A phenylalanine on a helix, with a tyrosine about one turn away, marks the site studied here. The target is a RelE/ParE family toxin of a type II toxin-antitoxin system from Gordonibacter urolithinfaciens, possibly a single domain of it. The binder is a helical minibinder of 75 residues.

Target sequence: MPKVIISEEFVEATAEVYSERVFNDLYRLVEMLEALPELGSTELPYAIKKRFGKDCRKIVIAPFDILYRYDKVEDTVYVAALIHQRRVH

Starting binder: MMTVDEAVEEFAERAREILENSGGKSAEEVTEELYVLFFRYVGSLADLPADEQREVRRRAKDIAYRMVDEVPRRA

Here is the predicted structure of the unmutated complex.
Amino acid sequence: MPKVIISEEFVEATAEVYSERVFNDLYRLVEMLEALPELGSTELPYAIKKRFGKDCRKIVIAPFDILYRYDKVEDTVYVAALIHQRRVH
Amino acid sequence: MMTVDEAVEEFAERAREILENSGGKSAEEVTEELYVLFFRYVGSLADLPADEQREVRRRAKDIAYRMVDEVPRRA
């Protein structure tokens, strides 16, 4: 089972999630990534790839995007950011 | 059934265990373990009413941040 690393930025963002349904969905998403770490889309804007790396992946749980990457060599999921979708642009 | 106080205390106990078992680990590794614990523990409390889940989350976050401050932060 892959190791999971969660950034401080992500933890801080989850503190502002008022919907407990959305929070529980985020929890379940992280569990799903442990089984299927390459599930997320690599179709990301160039600016996001520049900031987070070309290996960055996105999964959507409205109104948020979850940015993460999976390192196959280390078998590790890095949960990098939780971004409110209205911040795109 | 678990109360808010019981949930927060269980989280605090598990967080203390991470600090107690931190020998040989870098401060960064211990910090990562505390944040993973926070997210996974709080995410598992779906049985509580929504307002109680939010309160546990708030108190657990504060505990996690205080314990991260106790981890030696060496340059």
């Amino acid at each position: 089972m892959p190791k999971v690393i969660i950034s401080e930025e992500f933890v801080e963002a989850t503190a502002e999630v008022y919907s407990e349904r959305v929070f529980n969905d985020l929890y379940r998403l992280v569990e799903m990534l442990e089984a299927l770490p390459e599930l997320g889309s690599t179709e990301l804007p160039y600016a996001i790839k520049k900031r987070f790396g070309k290996d960055c992946r996105k999964i959507v749980i409205a109104p948020f995007d979850i940015l993460y990457r999976y390192d196959k060599v280390e078998d590790t999921v890095y949960v990098a950011a939780l971004i409110h979708q209205r911040r795109v642009h | 059934m678990m109360t808010v106080d019981e949930a927060v205390e269980e989280f605090a106990e598990r967080a203390r265990e991470i600090l107690e078992n931190s020998g040989g680990k870098s401060a960064e590794e211990v910090t990562e373990e505390l944040y993973v614990l926070f997210f996974r523990y709080v995410g598992s409390l779906a049985d509580l009413p929504a307002d109680e889940q939010r309160e546990v989350r708030r108190r657990a976050k504060d505990i996690a941040y205080r314990m991260v401050d106790e981890v030696p932060r060496r340059a």

Every structure and every effect on binding is a computer prediction, not a measurement. Mutations are always in the binder, and each candidate is built from and compared with the parent sequence, the best design up to that point. The first parent is the starting binder, which the prediction cannot place confidently on the target.

## Candidate 1: F39I and V42Y

F39I and V42Y, both in helix 2, come out behind in the prediction. One trades an aromatic ring for a branched aliphatic chain, and the other adds a ring about a turn away. Neither design has a reliable position on the target, so contacts cannot explain the loss. The parent sequence stays.

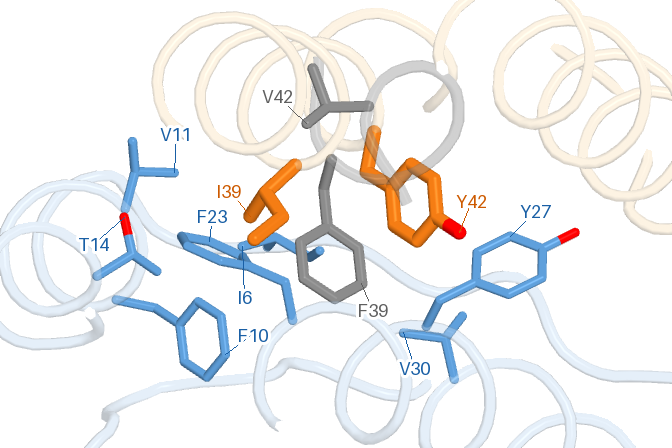
F39I and V42Y near target F10, T14, F23 and Y27, with old side chains in gray, new ones in orange and target residues in blue. Here and below, any dashes link polar atoms that lie close in one sampled model; a bond that most other predictions lack is treated as absent in the text.

## Candidate 2: E32N and G43Y

With E32N and G43Y in helix 2, the prediction is essentially unchanged. Removing a negative charge and putting a large ring in place of glycine leaves the binder's placement uncertain. Neither mutation is kept.

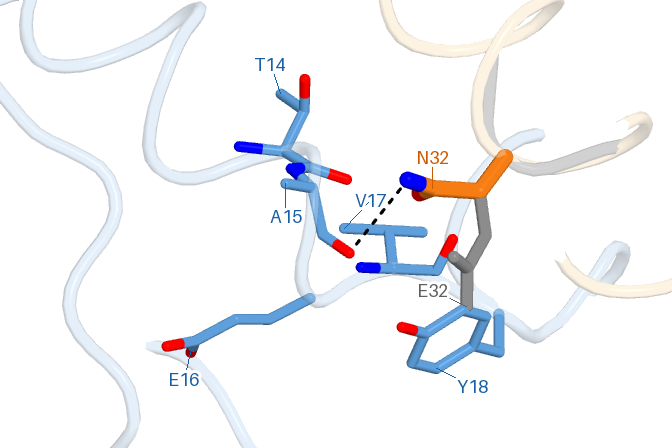
E32N near target T14, A15, E16, V17 and Y18, with the old binder superimposed on the new pose.

## Candidate 3: Y35R and K61R

Y35R in helix 2 and K61R in helix 3 are predicted to weaken binding. The first replaces an aromatic residue with a charged one, while the second preserves a positive charge. There are still no trustworthy contacts to interpret, and both are dropped.

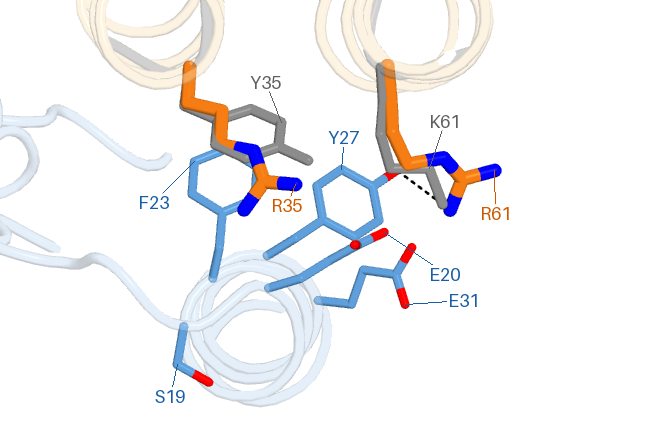
Y35R and K61R near target E20, F23, Y27 and E31, with the old binder overlaid on the new pose.

## Candidate 4: A50L and Q53V

A50L and Q53V give a predicted loss. Both make this stretch of helix 3 more hydrophobic, but the binder finds no definite orientation and the cause remains open. The parent sequence is unchanged.

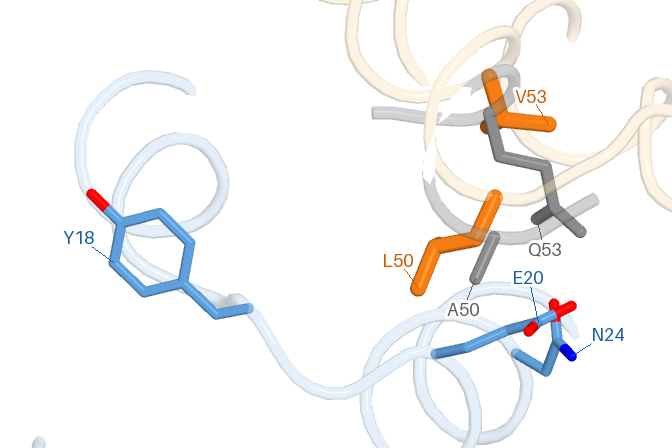
A50L and Q53V with target Y18, E20 and N24.

## Candidate 5: Y35P and G43S

The pair Y35P and G43S, in helix 2, falls behind in the prediction. Proline lacks the backbone NH that a helix uses for hydrogen bonding, so it may disturb the fold, though the uncertain pose cannot confirm this. The pair is discarded.

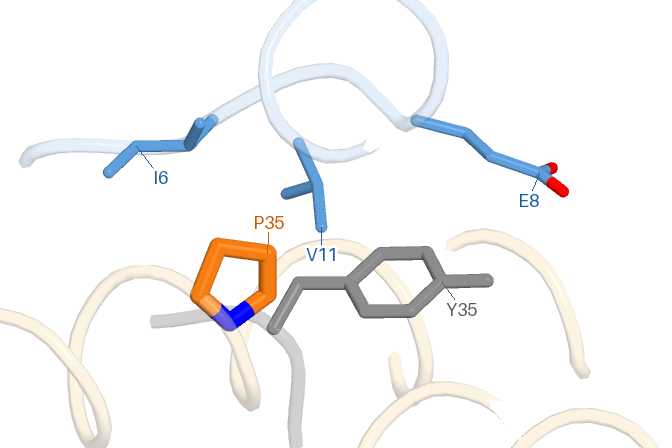
Y35P with target I6, E8 and V11.

## Candidate 6: F38W and G43Y

F38W and G43Y, both in helix 2, come out ahead in the prediction, and the binder now takes a confident position. Binder W38 rests against target V11, T14 and A15, a patch of small side chains that plausibly suits a broad indole ring. Binder Y43 lies against target F23, N24 and Y27, offering an aromatic face that glycine cannot supply.

G43Y made no evident difference alongside E32N in candidate 2, so the tryptophan may be what tips the balance, alone or together with the tyrosine. Both enter the parent sequence.

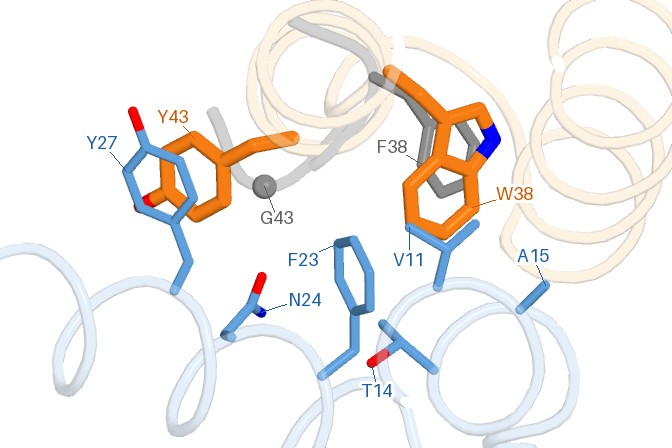
F38W and G43Y with target V11, T14, A15, F23, N24 and Y27.

## Candidate 7: E32N and V36M

E32N and V36M, in helix 2, are predicted to strengthen binding. Binder E32 forms a salt bridge with target K3. N32 gives this up and hydrogen-bonds to the backbone of target V4 and I6, still touching I5. An asparagine amide can both donate and accept hydrogen bonds, which suits the edge of a strand.

Binder M36 touches target I6, as the valine does. Nearby, binder Y35 also reaches target I6, and binder W38 and F39 reach target F23, while the salt bridge from binder R40 to target E34 disappears. E32N may help here, unlike in candidate 2, because the binder is now seated, but its share cannot be separated from that of V36M. Both are carried forward.

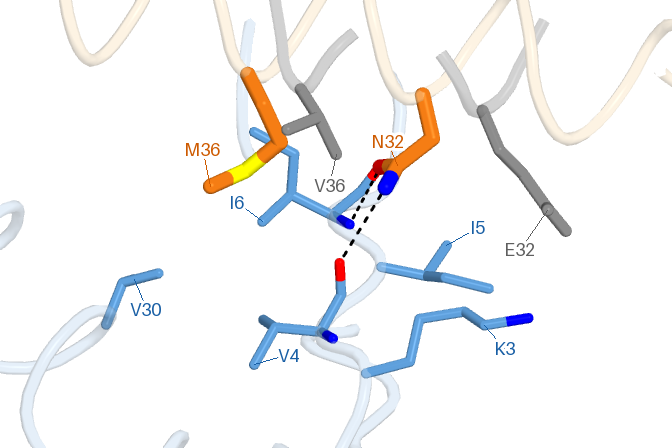
E32N and V36M with target K3, V4, I5, I6 and V30.

## Candidate 8: M36V and K61V

M36V in helix 2 and K61V in helix 3 bring a large predicted loss. Binder V36 still touches target I6 and binder V61 still touches target A15, but the lysine's salt bridges to target E12 and E16 are gone. Binder Y35 loses its contact with target I6 and its hydrogen bond to target E8, and binder W38 leaves target F23.

The missing charge, the shorter side chain at 36, or the poor helix propensity of valine could each contribute. The parent keeps M36 and K61.

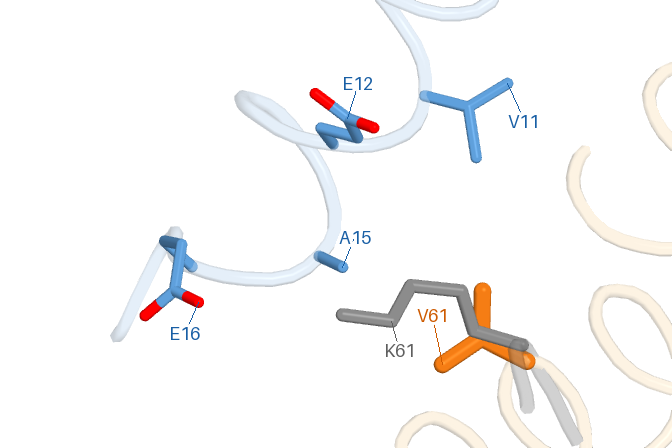
K61V with target V11, E12, A15 and E16.

## Candidate 9: Y35W and Q53E

Y35W in helix 2 and Q53E in helix 3 come out far behind in the prediction. Binder Y35 lies against target I6, E8 and V11 and hydrogen-bonds to E8. Tryptophan keeps the hydrophobic neighbours but loses E8.

Binder Q53 only grazes target E20, whereas E53 puts a negative charge beside it, and the salt bridges from binder R54 and R57 to that glutamate vanish. Repulsion is a likely contributor. A new hydrogen bond from binder Y65 to target E8 does not rescue the candidate, and it is set aside.

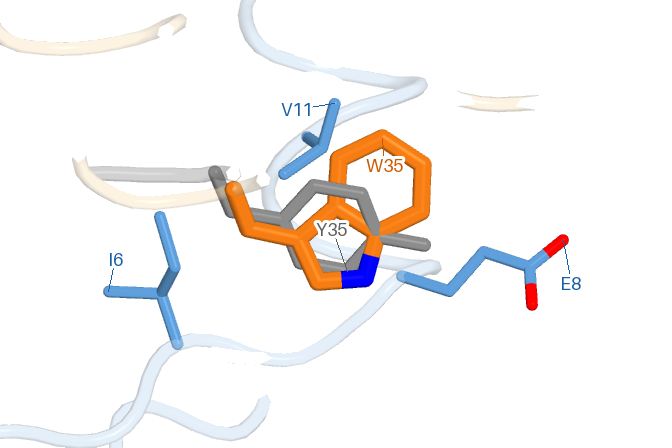
Y35W with target I6, E8 and V11.

## Candidate 10: L48M

L48M, in the loop between helices 2 and 3, yields a predicted gain. The leucine has no consistent contact with the target, and the methionine only brushes target E20. Salt bridges from binder R57 to target E20 and from binder K61 to target E16 are lost. The contacts do not explain the improvement, but the mutation stands alone and earns the credit. M48 joins the parent sequence.

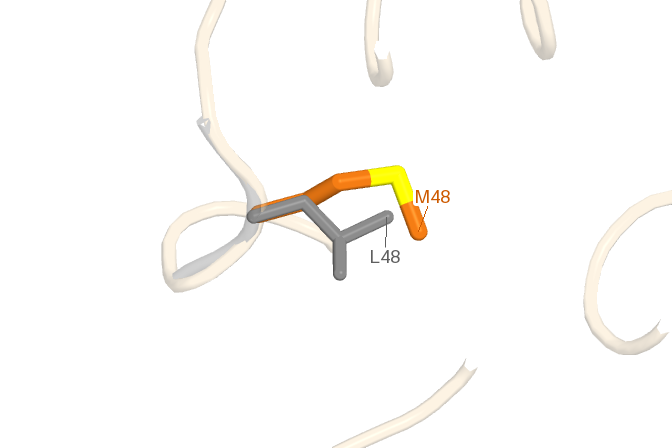
L48M, with no target residue near enough to draw.

## Candidate 11: V42S and P72R

V42S in helix 2 and P72R in helix 3 move ahead in the prediction. Binder S42 touches target F23, as the valine does, so a smaller side chain can keep this contact. Binder P72 makes no lasting contact, whereas R72 reaches target E8 with a salt bridge. Removing proline may also steady the end of the helix.

Binder F39 picks up target I6 and releases T14, binder W38 leaves target F23, and binder R57 regains its salt bridge to target E20. The new charge pair at 72 is an appealing explanation, although neither mutation is tested alone. Both are kept.

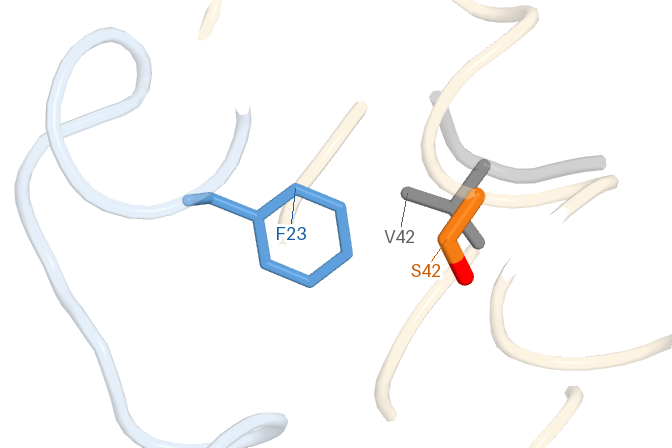
V42S beside target F23.

## Candidate 12: Y35N, Y43L and R57L

Y35N and Y43L in helix 2, with R57L in helix 3, are predicted to weaken binding sharply, and the pose becomes unreliable. In the parent, binder Y35 covers target I6, E8 and V11. Binder Y43 lies along target N24, Y27 and R28 and hydrogen-bonds to R28. Binder R57 hydrogen-bonds to the backbone of target V17, pairs with E20 and touches F23.

Asparagine lacks the ring, and the leucines cannot form side-chain hydrogen bonds. The mutations probably loosen widely separated parts of the interface at once, and none is retained.

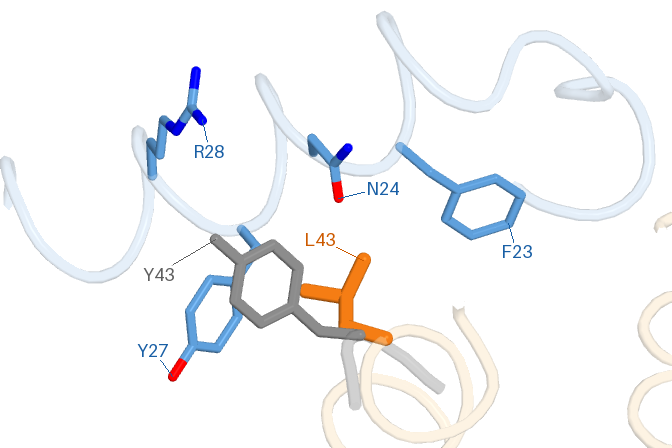
Y43L with target F23, N24, Y27 and R28.

## Candidate 13: Y35F and R72L

For Y35F in helix 2 and R72L in helix 3, the predicted loss is large. Binder F35 keeps the tyrosine's contacts with target I6, E8 and V11, but has no hydroxyl to bond with E8. Binder L72 loses the salt bridge to that same glutamate and finds no stable replacement. The hydrogen bond from binder Y43 to target R28 also goes.

Stripping these polar partners from target E8 while keeping a ring against it is a plausible cost. The parent retains Y35 and R72.

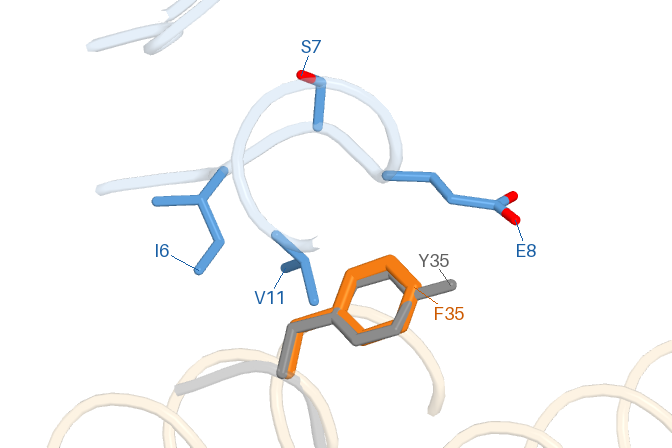
Y35F with target I6, S7, E8 and V11.

## Candidate 14: Y43G and Y65L

Y43G in helix 2 and Y65L in helix 3 land well behind in the prediction. Binder G43 barely reaches target F23, N24 and Y27, and the tyrosine's hydrogen bond to target R28 is lost. Binder L65 keeps contact with target E8 but gives up the tyrosine's contact with V11 and hydrogen bond to E12.

Salt bridges from binder R54 to target E20 and from binder K61 to target E12 disappear too. Deleting the whole side chain at 43 is the more drastic change and probably the more costly. The parent sequence stands.

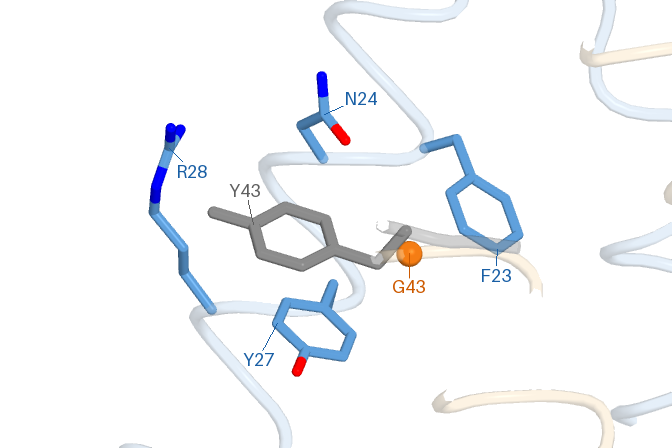
Y43G with target F23, N24, Y27 and R28.

## Candidate 15: S42N and A50I

S42N in helix 2 and A50I in helix 3 are predicted to weaken binding greatly. Binder N42 still touches target F23, and binder I50 presses against target E20, which the alanine only skims. Binder Q53 and R54 lose their hold on that glutamate, and binder Y43 loses its hydrogen bond to target R28.

The isoleucine may crowd out the glutamate's polar partners, or the asparagine may sit poorly against the target's ring. As in candidates 13 and 14, binder R40 gains a salt bridge to target E34 without saving the design. Both mutations are dropped.

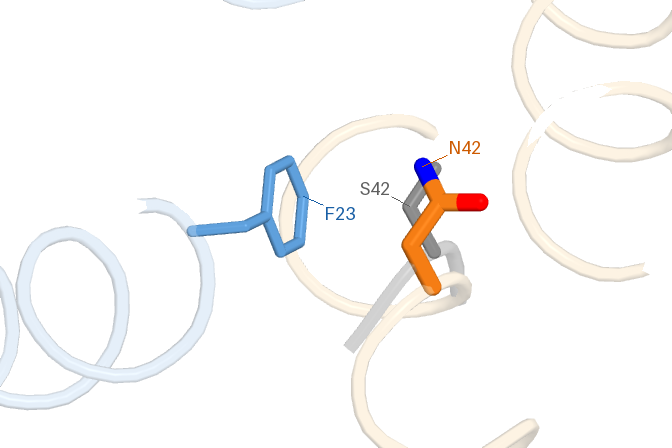
S42N beside target F23.

## Candidate 16: V30T, Y65L and R66E

V30T in helix 2, with Y65L and R66E in helix 3, gives a predicted gain. Binder positions 30 and 66 make no persistent target contact before or after. Binder L65 again touches target E8, without the tyrosine's links to V11 and E12. Binder K61 also loses target V11 and its salt bridge to E12, while binder W38 returns to target F23.

The contacts offer little explanation, and no single mutation can be credited. Because Y65L is tolerated here, Y43G becomes the stronger suspect in candidate 14. All three mutations are kept.

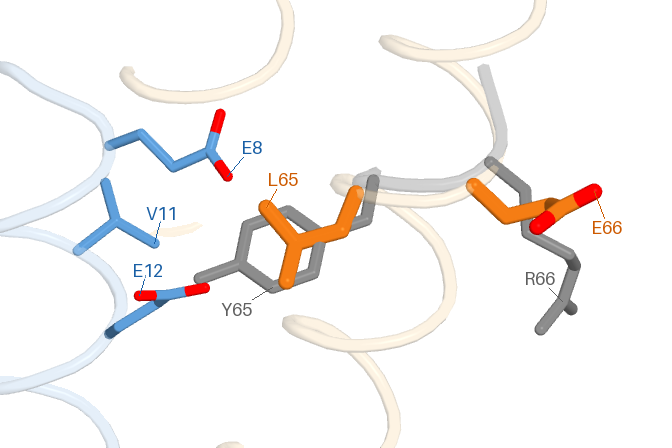
Y65L and R66E with target E8, V11 and E12.

## The resulting binder

Candidate 16 is the best design overall, far ahead of the start in the prediction and with a confident interface. It carries V30T, E32N, V36M, F38W, V42S, G43Y, L48M, Y65L, R66E and P72R.

Final binder: MMTVDEAVEEFAERAREILENSGGKSAEETTNELYMLWFRYSYSLADMPADEQREVRRRAKDIALEMVDEVRRRA

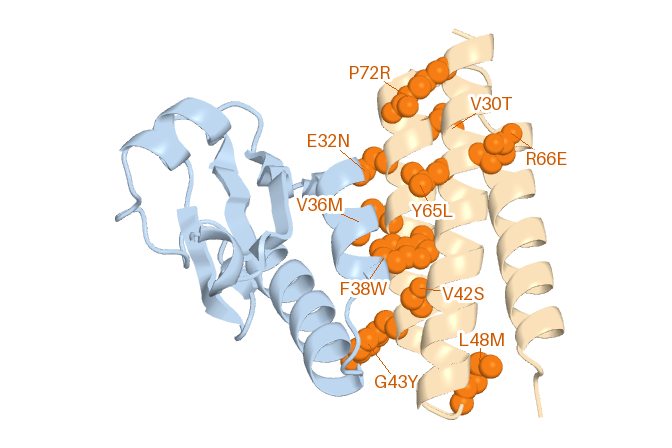
The whole final complex, with the target in pale blue, the binder in pale orange and side chains that differ from the start as orange spheres.

## What this target wants

The predictions favor an aromatic face on binder helix 2. Binder W38 covers target V11, T14, A15 and F23, and binder F39 sits among target I6, F10, T14, F23, L26, Y27 and V30. On either side, tyrosines combine a ring with a hydrogen bond, binder Y35 to target E8 and binder Y43 to target R28. An amide at binder 32 suits the target's strand backbone, with methionine at 36 against target I6 and a small serine at 42 against target F23. Methionine is also preferred at binder 48, for unclear reasons.

On helix 3, the predictions favor long, basic side chains. Binder R54 and R57 hydrogen-bond to the target backbone at Y18 and at A15 and V17, respectively. Binder R58 pairs with target E16, binder R72 pairs with target E8, and binder K61 rests on target A15. Individual salt bridges come and go even in improved designs, so adding one is no guarantee of a predicted gain.

The predictions argue against replacing Y35 or Y43, removing the basic residues at 57, 61 or 72, enlarging 42 or 50, and placing an acid at 53 beside target E20. These cautions come from combined mutations, so the overall pattern is better supported than any one substitution.